Side chains at a nanobody interface with YbeY

YbeY is a bacterial endoribonuclease, here from the Patescibacteria group, and the sequence used may cover just one domain. The site of interest is a stretch of beta sheet with its neighbouring helices and loops.

The target sequence is: MNSLWEKLKNRVLGRKYDLSLFFLPEKEMRRLNSTYRKKDYPANVLSFPLSKTAGEILINSFYKRKVKASTYLFIHSLLHLKGLGHGKRMSETETRMLRAIYPERYEAIMKEFFVSE

The starting nanobody is: EVQLVESGGGVVQPGGSLRLSCAASGFVRRIKSVYWYRQAAGIERELIASIDILDIINYVDSVKGRFTISRDNSENTMYLQMNSLRAEDTGLYYCTAYIRTSRSSLRIVEEYWGQGTLVTVSS

Folding the sequences together gives this model.
């Protein structure tokens, strides 16, 4: 865990939001994705709101050492926990946040996941 | 630092029972998930029973109906009750768990591993 991710979480969800972050192996992500979304492939990330002030983010451990990719997945999940659904508002918001961190790389990073959304 | 210590292994006759324990020591806020692995000599470690982070319990077919996984967060201990033991159950049994240890508002929930406890089922 790094201080950037804590700052991102505090900005989107607030300092008092209790957020747990897991990196899970592909087999476990596949099993959970099948259970909750009825899909037969591993998810890149899953988010579970537990309450208005607590939630969980699960990231495929394939991305654990891929800092730029996992930062995008983390931002995406924060916005879902905030209540944004997929669509233009989500895409514009995550683009602005990722561009502020990676001004030269954000487009390439997001294209990596375009098909998986 | 959190440590997982397994106990309860030993030598048992076929048809017998053992209860494995896995105690988490150190600063433990909550045990989020539990995994029991079995490793026979010369074979890859096999996941045999689990309670995942969504509290869904899973067993491999070879232990269904014979083994029961559980956890007790008030005691920071995880269990595997093994009944109707067979020779093929012989092996080194490891517990792993994802454990929340930090009070910070963002925390990585870490995976911890025990060193294993030996179970021998001998005729």
């Amino acid at each position: 865990m790094n201080s950037l991710w804590e700052k991102l979480k505090n900005r989107v969800l607030g300092r008092k939001y209790d957020l747990s972050l897991f990196f899970l192996p592909e087999k476990e992500m596949r099993r959970l994705n099948s259970t909750y979304r009825k899909k037969d492939y591993p998810a890149n990330v899953l988010s579970f709101p537990l309450s208005k002030t607590a939630g969980e983010i699960l990231i495929n451990s394939f991305y654990k050492r891929k800092v730029k990719a996992s930062t995008y997945l983390f931002i995406h999940s924060l916005l879902h926990l905030k209540g944004l659904g997929h669509g233009k508002r989500m895409s514009e918001t995550e683009t602005r946040m990722l561009r502020a961190i990676y001004p030269e790389r954000y487009e390439a990073i997001m294209k990596e996941f375009f098909v998986s959304e | 630092e959190v440590q997982l210590v397994e106990s309860g292994g030993g030598v048992v006759q076929p048809g017998g029972s053992l209860r494995l324990s896995c105690a988490a020591s150190g600063f433990v806020r909550r045990i989020k998930s539990v995994y029991w692995y079995r490793q026979a000599a010369g074979i890859e470690r096999e996941l045999i029973a689990s309670i995942d982070i969504l509290d869904i319990i899973n067993y491999v077919d070879s232990v269904k109906g014979r083994f029961t996984i559980s956890r007790d967060n008030s005691e920071n201990t995880m269990y595997l009750q093994m009944n109707s033991l067979r020779a093929e159950d012989t092996g080194l049994y490891y517990c792993t768990a994802y454990i929340r240890t930090s009070r910070s508002s963002l925390r990585i929930v870490e995976e911890y591993w025990g060193q294993g406890t030996l179970v021998t089922v001998s005729s």

Residues are numbered sequentially along each chain, not by an antibody scheme. Every structure and every effect on binding here is a computed judgement of a modelled interface, not a measurement.

At the start, the binder's CDR3 loop pairs its backbone with the target strand carrying L19 and L21, while CDR1 and CDR2 meet the sheet face and an adjacent helix. Each variant is built on, and compared with, the parent sequence, meaning the best design so far.

What happens when S105T adds a methyl group in CDR3? The ranking hardly moves, and the parent sequence stays. Threonine keeps serine's hydroxyl and its hydrogen bonds to target K9 and the backbone of R15. The backbone pairing with target L19 also survives.

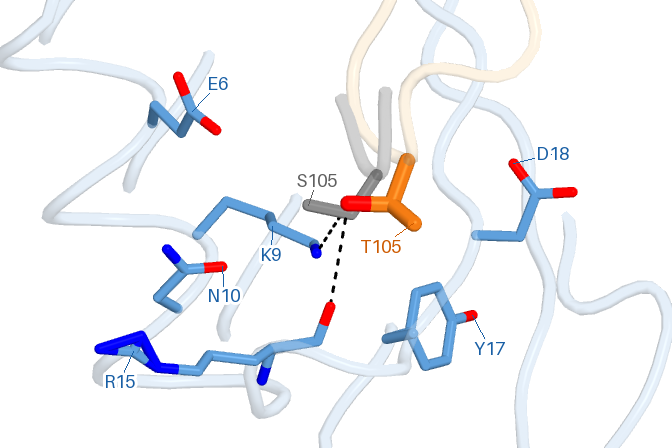
S105T near target E6, K9, N10, R15, Y17 and D18, with the old side chain gray, the new one orange and target residues blue. Throughout, dashed lines are the polar contacts of just the one model drawn; a bond that most other predictions lack is treated as absent in the text.

How does Y98S, also in CDR3, compare? It ranks far worse and is dropped. The tyrosine ring lies against target F22 and L24, a hydrophobic patch on the sheet. The variant cannot be placed reliably on the target, but serine is probably too small and polar to cover that patch.

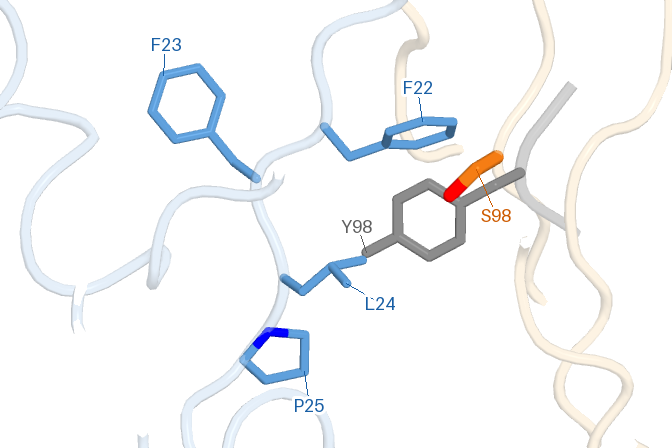
Y98S beside target F22, F23, L24 and P25.

What about K32R/L54W, which alters CDR1 and CDR2 together? Predicted affinity is essentially unchanged, so neither mutation is kept. Arginine, like lysine, rests on target F22 and forms a salt bridge with E56. Tryptophan retains leucine's contacts with target L32, Y36 and F48, reaches L58 and hydrogen bonds to E56. Added contacts need not make a better design.

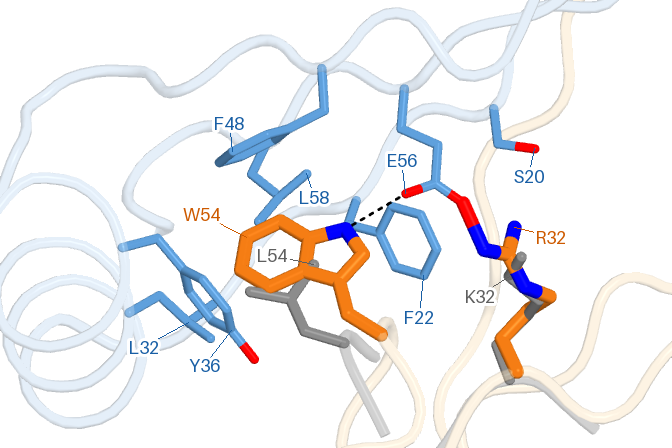
K32R/L54W among target S20, F22, L32, Y36, F48, E56 and L58.

Suppose I108E puts a negative charge in CDR3: what follows? This variant ranks level with the parent sequence, which stands. Isoleucine touches target M1 and L21, whereas glutamate lies against F23 and forms a salt bridge with K64. The new interactions may simply offset the lost ones.

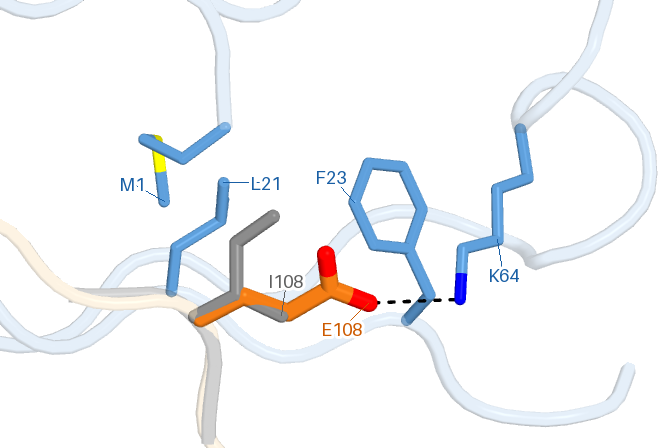
I108E with target M1, L21, F23 and K64.

Where does K32L/L106K, in CDR1 and CDR3, land? It is predicted to impair binding severely and is discarded. In the parent sequence, binder K32 pairs with target E56, and binder L106 nestles among target M1, W5, E6, L19 and F74. The variant gives up both a charge partner and a hydrophobic side chain. It yields no trustworthy structure, and this result alone cannot divide the blame.

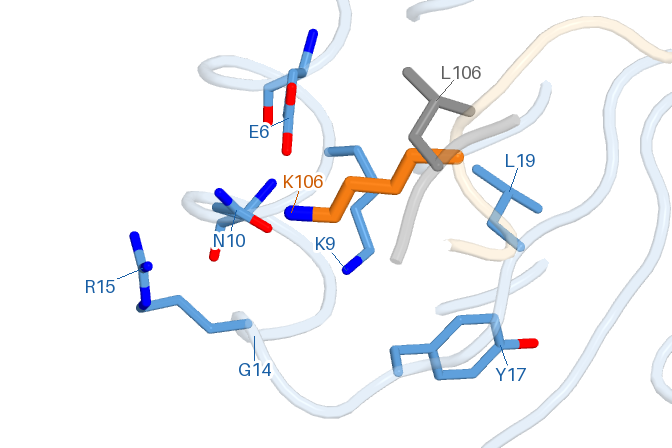
L106K from the double variant, laid onto the earlier design's pose, near target E6, K9, N10, G14, R15, Y17 and L19.

Does N58D in CDR2 make a difference? No real change in affinity is expected, and asparagine stays. It only grazes target R31, and although aspartate could in principle pair with that arginine, it makes no lasting contact with the target.

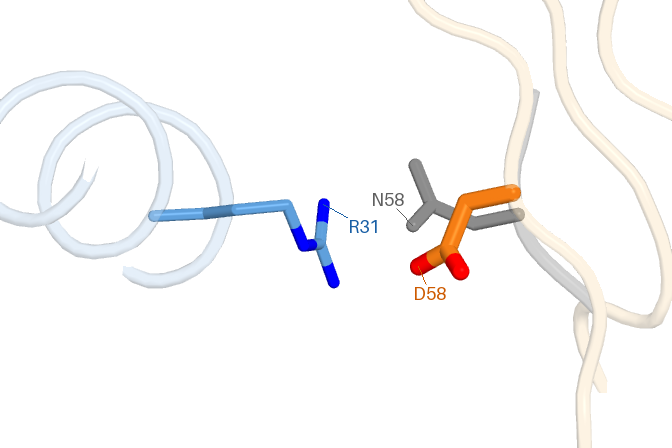
N58D near target R31.

And L106K on its own? It ranks about the same and is not adopted. Lysine abandons leucine's contacts, and binder R107 loses its backbone bond to target L19. Possible compensation comes from elsewhere, as binder R29 pairs with target D18 and binder S105 bonds to the backbone of target M1. The double variant's large drop therefore seems to require K32L, alone or in combination.

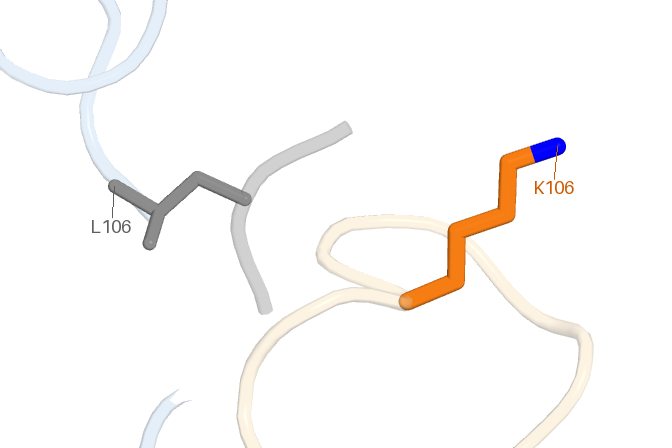
L106K, with the old binder laid onto the new pose and no target residue close enough to draw.

What does Y35R do in CDR1? Its predicted effect is neutral, leaving the parent sequence in place. Tyrosine's hydrogen bond to target E28 disappears, and arginine finds no stable partner despite its complementary charge. That bond appears dispensable in this setting.

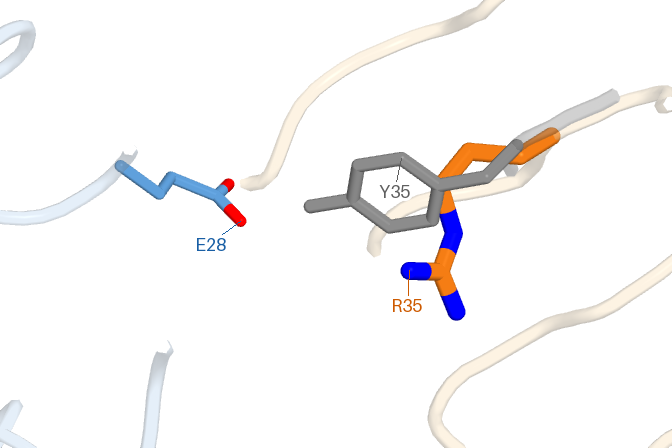
Y35R beside target E28.

How does the binder fare with Y98V? A large reduction in affinity is expected, so tyrosine remains. No dependable structure emerges, but the comparison with serine is instructive. Hydrophobic character alone seems insufficient, and short, branched valine probably lacks the reach to cover target F22 and L24.

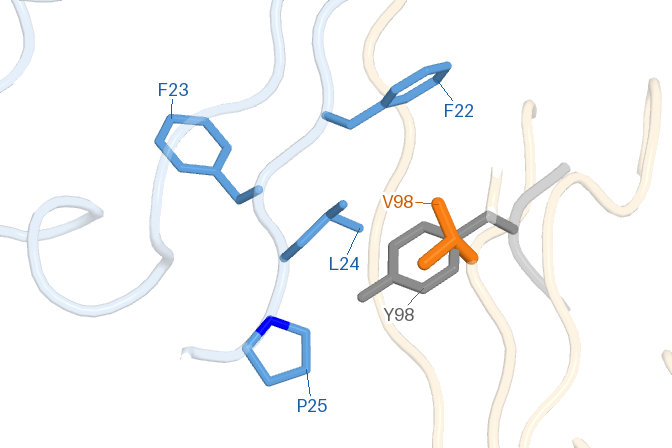
Y98V beside target F22, F23, L24 and P25.

What comes of S105R in CDR3? It ranks better and becomes the parent sequence. Serine's hydrogen bonds to target K9 and R15 give way to packing against Y17 and D18, while the backbone bond to L19 holds. The long side chain plausibly covers surface that serine and threonine cannot, with its positive charge near an acidic residue. Elsewhere, binder R100 and V109 gain contact with target S20, and binder L54 leaves target Y36.

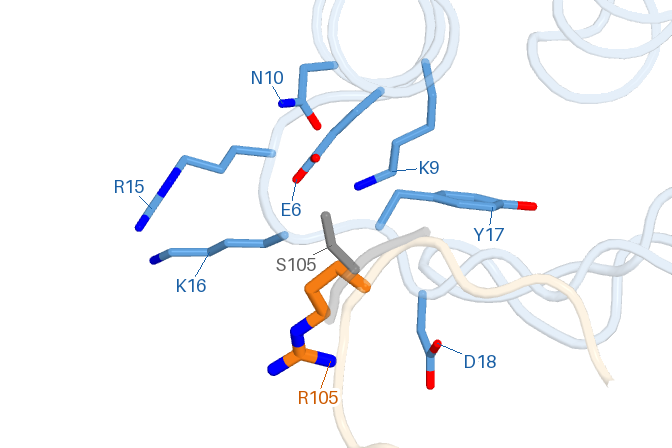
S105R among target E6, K9, N10, R15, K16, Y17 and D18.

From there, what is the effect of R105L/V109W, both in CDR3? The pair ranks far worse and is set aside. It removes the arginine just gained and enlarges binder V109, which sits against target S20 and F22 and pairs its backbone with L21. The modelled complex is too uncertain to show which mutation matters more.

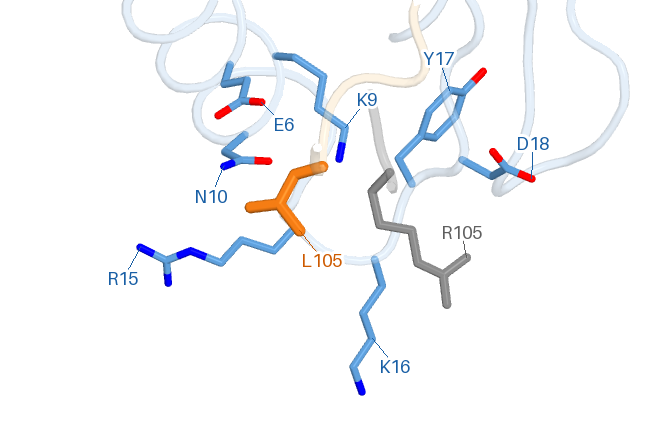
R105L from the double variant, near target E6, K9, N10, R15, K16, Y17 and D18.

What if the combination is Y98L/V109W? Predicted binding stays about level, and neither mutation is carried forward. Leucine only brushes target F22, F23 and L24, while tryptophan keeps the contact with F22 and the backbone bond to L21. Binder K32 and R100 lose their salt bridges, but binder I53 gains contacts with target E28 and L32. The larger residue at 109 may compensate for the smaller one at 98, though neither is tested alone.

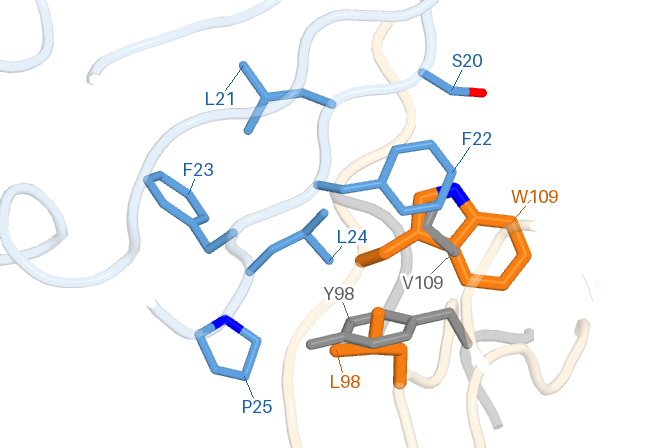
Y98L/V109W along target S20, L21, F22, F23, L24 and P25.

Where does V109H fall? It is predicted to impair binding greatly, and valine is retained. With no reliable placement of the variant, the cause is uncertain. A polar imidazole may suit the surface at target F22 poorly and unsettle the adjoining backbone pairing.

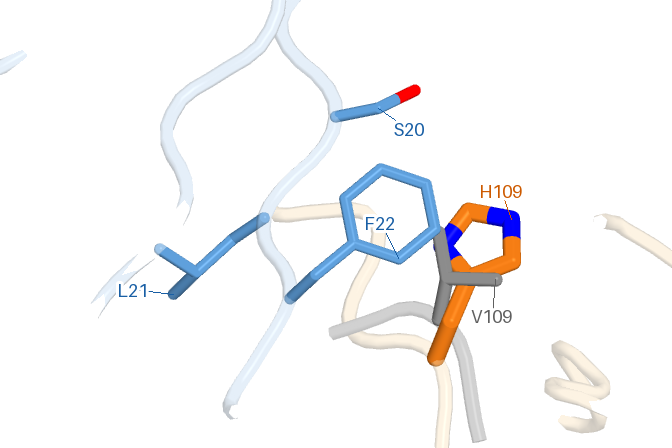
V109H beside target S20, L21 and F22.

Turning to CDR2, what does I53V/N58W bring? It is expected to enhance affinity, and both mutations enter the parent sequence. Valine preserves isoleucine's contacts with target F22 and L58. Tryptophan lies against target R31, which asparagine scarcely reached, and aromatic rings are good partners for arginine. Binder D52 also gains a hydrogen bond to target Y36 and no longer sits close to the like charge of target E28. Neither mutation can be credited separately.

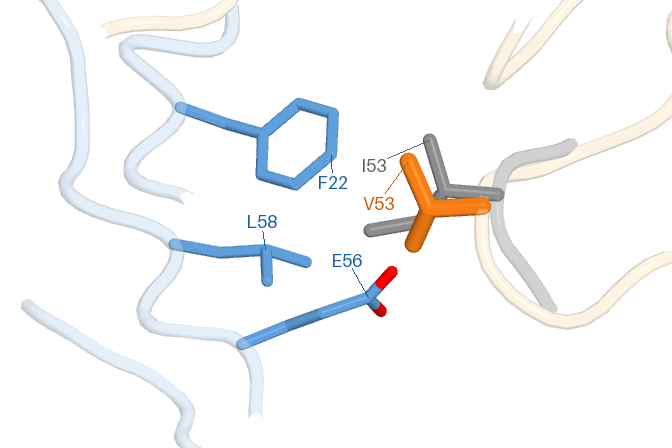
I53V from the double variant, with target F22, E56 and L58.

How does D52I in the same loop turn out? It ranks worse, so aspartate stays. Isoleucine touches target L32 and Y36 but cannot supply the hydrogen bond to Y36. Neighbouring binder V53 shifts from target F22 and L58 to Y36 and F48, which suggests that the polar contact helps position the loop.

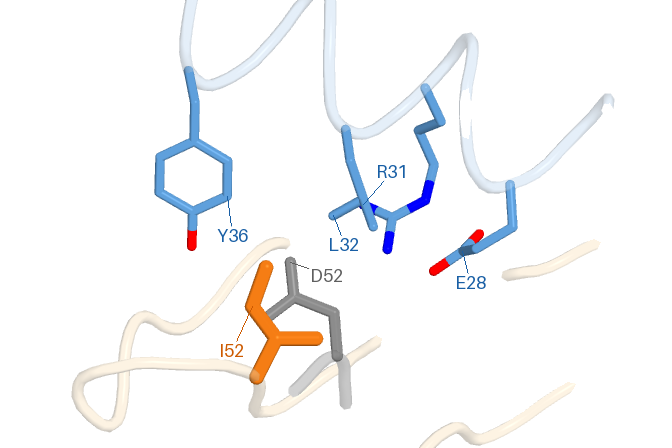
D52I among target E28, R31, L32 and Y36.

What does L106K do in the present parent sequence? Here it is expected to reduce affinity, and leucine is kept. Lysine again has no settled contact, giving up packing against target M1, W5, E6, K9, L19 and F74. This time binder R105 also loses its contact with target D18 and its backbone bond to target L19. That disturbance may explain why a mutation tolerated beside serine is costly beside arginine.

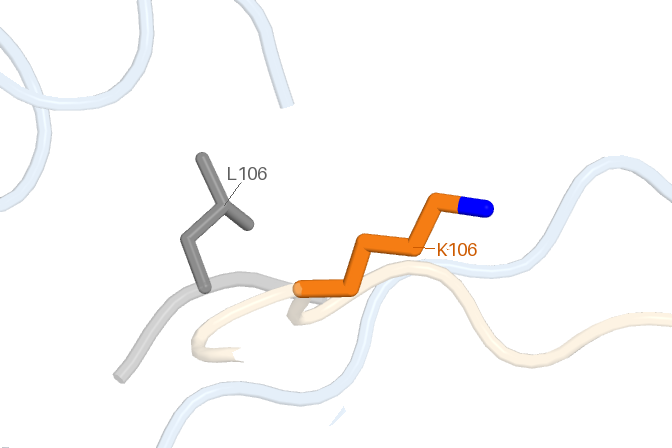
L106K in this background, with the old binder laid onto the new pose and no target residue within drawing range.

What is the result of I56R in CDR2? It is predicted to improve binding and joins the parent sequence. Isoleucine contacts target Y36, while arginine extends along both T35 and Y36. No salt bridge appears, so the benefit probably comes from its longer reach across the helix.

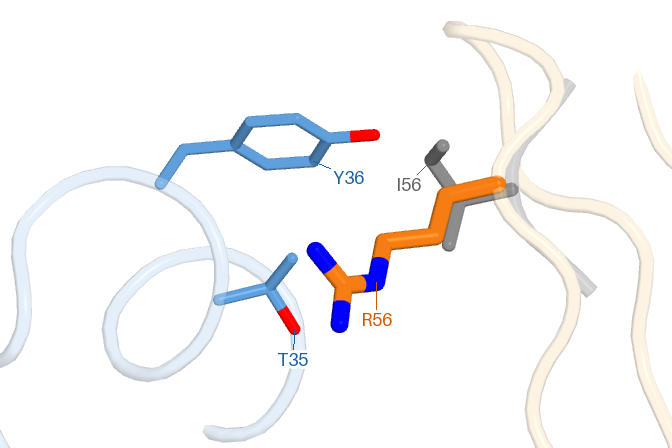
I56R against target T35 and Y36.

And S102G in CDR3? It ranks better and is kept. Neither serine nor glycine makes a persistent contact with the target, so the contacts do not explain the gain. Glycine might let the loop turn more easily, but that is conjecture.

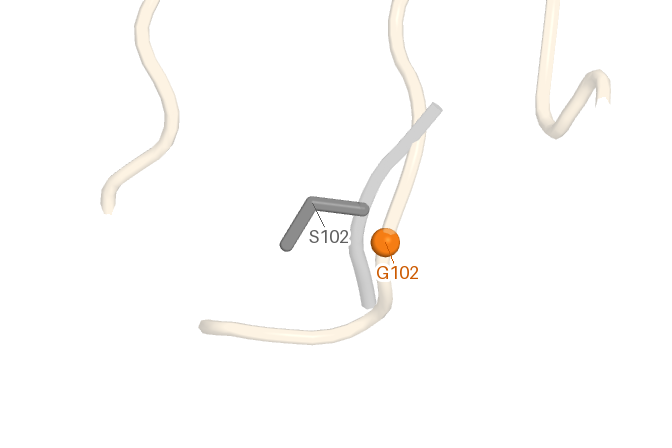
S102G, with no target residue close enough to draw.

The best design overall carries I53V/I56R/N58W/S102G/S105R. It ranks far better than the start, and its interface is predicted with confidence.

Its sequence is: EVQLVESGGGVVQPGGSLRLSCAASGFVRRIKSVYWYRQAAGIERELIASIDVLDRIWYVDSVKGRFTISRDNSENTMYLQMNSLRAEDTGLYYCTAYIRTGRSRLRIVEEYWGQGTLVTVSS

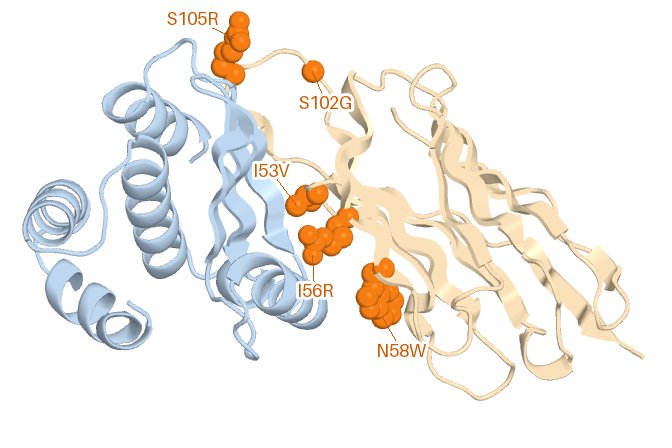
The whole final complex, with the target pale blue, the binder pale orange and side chains that differ from the start as orange spheres.

What, then, does this target want? The predictions favor a CDR3 that pairs with target L19 and L21 through the backbone of binder positions 105, 107 and 109. Along that stretch they favor arginine at 105 against target Y17 and D18, leucine at 106 against target W5, L19 and F74, and valine at 109 over target F22. A large hydrophobic side chain at binder position 98, here tyrosine, covers target F22 and L24. Around these, positive binder residues meet the target's acidic ones, R29 and R100 at D18 and K32 at E56.

In CDR2, the predictions favor a hydrogen-bonding aspartate at 52, hydrophobic side chains at 53 and 54, a long arginine at 56, and tryptophan at 58 as tested together with valine at 53. Glycine is preferred to serine at CDR3 position 102, while binder positions 35 and 108 tolerate the charged replacements tried. The mutations to avoid are small residues at 98, histidine at 109, isoleucine at 52, lysine at 106 in the improved background, and the combinations K32L/L106K and R105L/V109W. Because a mutation's predicted effect can depend on the rest of the binder, each is best judged in the sequence that will carry it.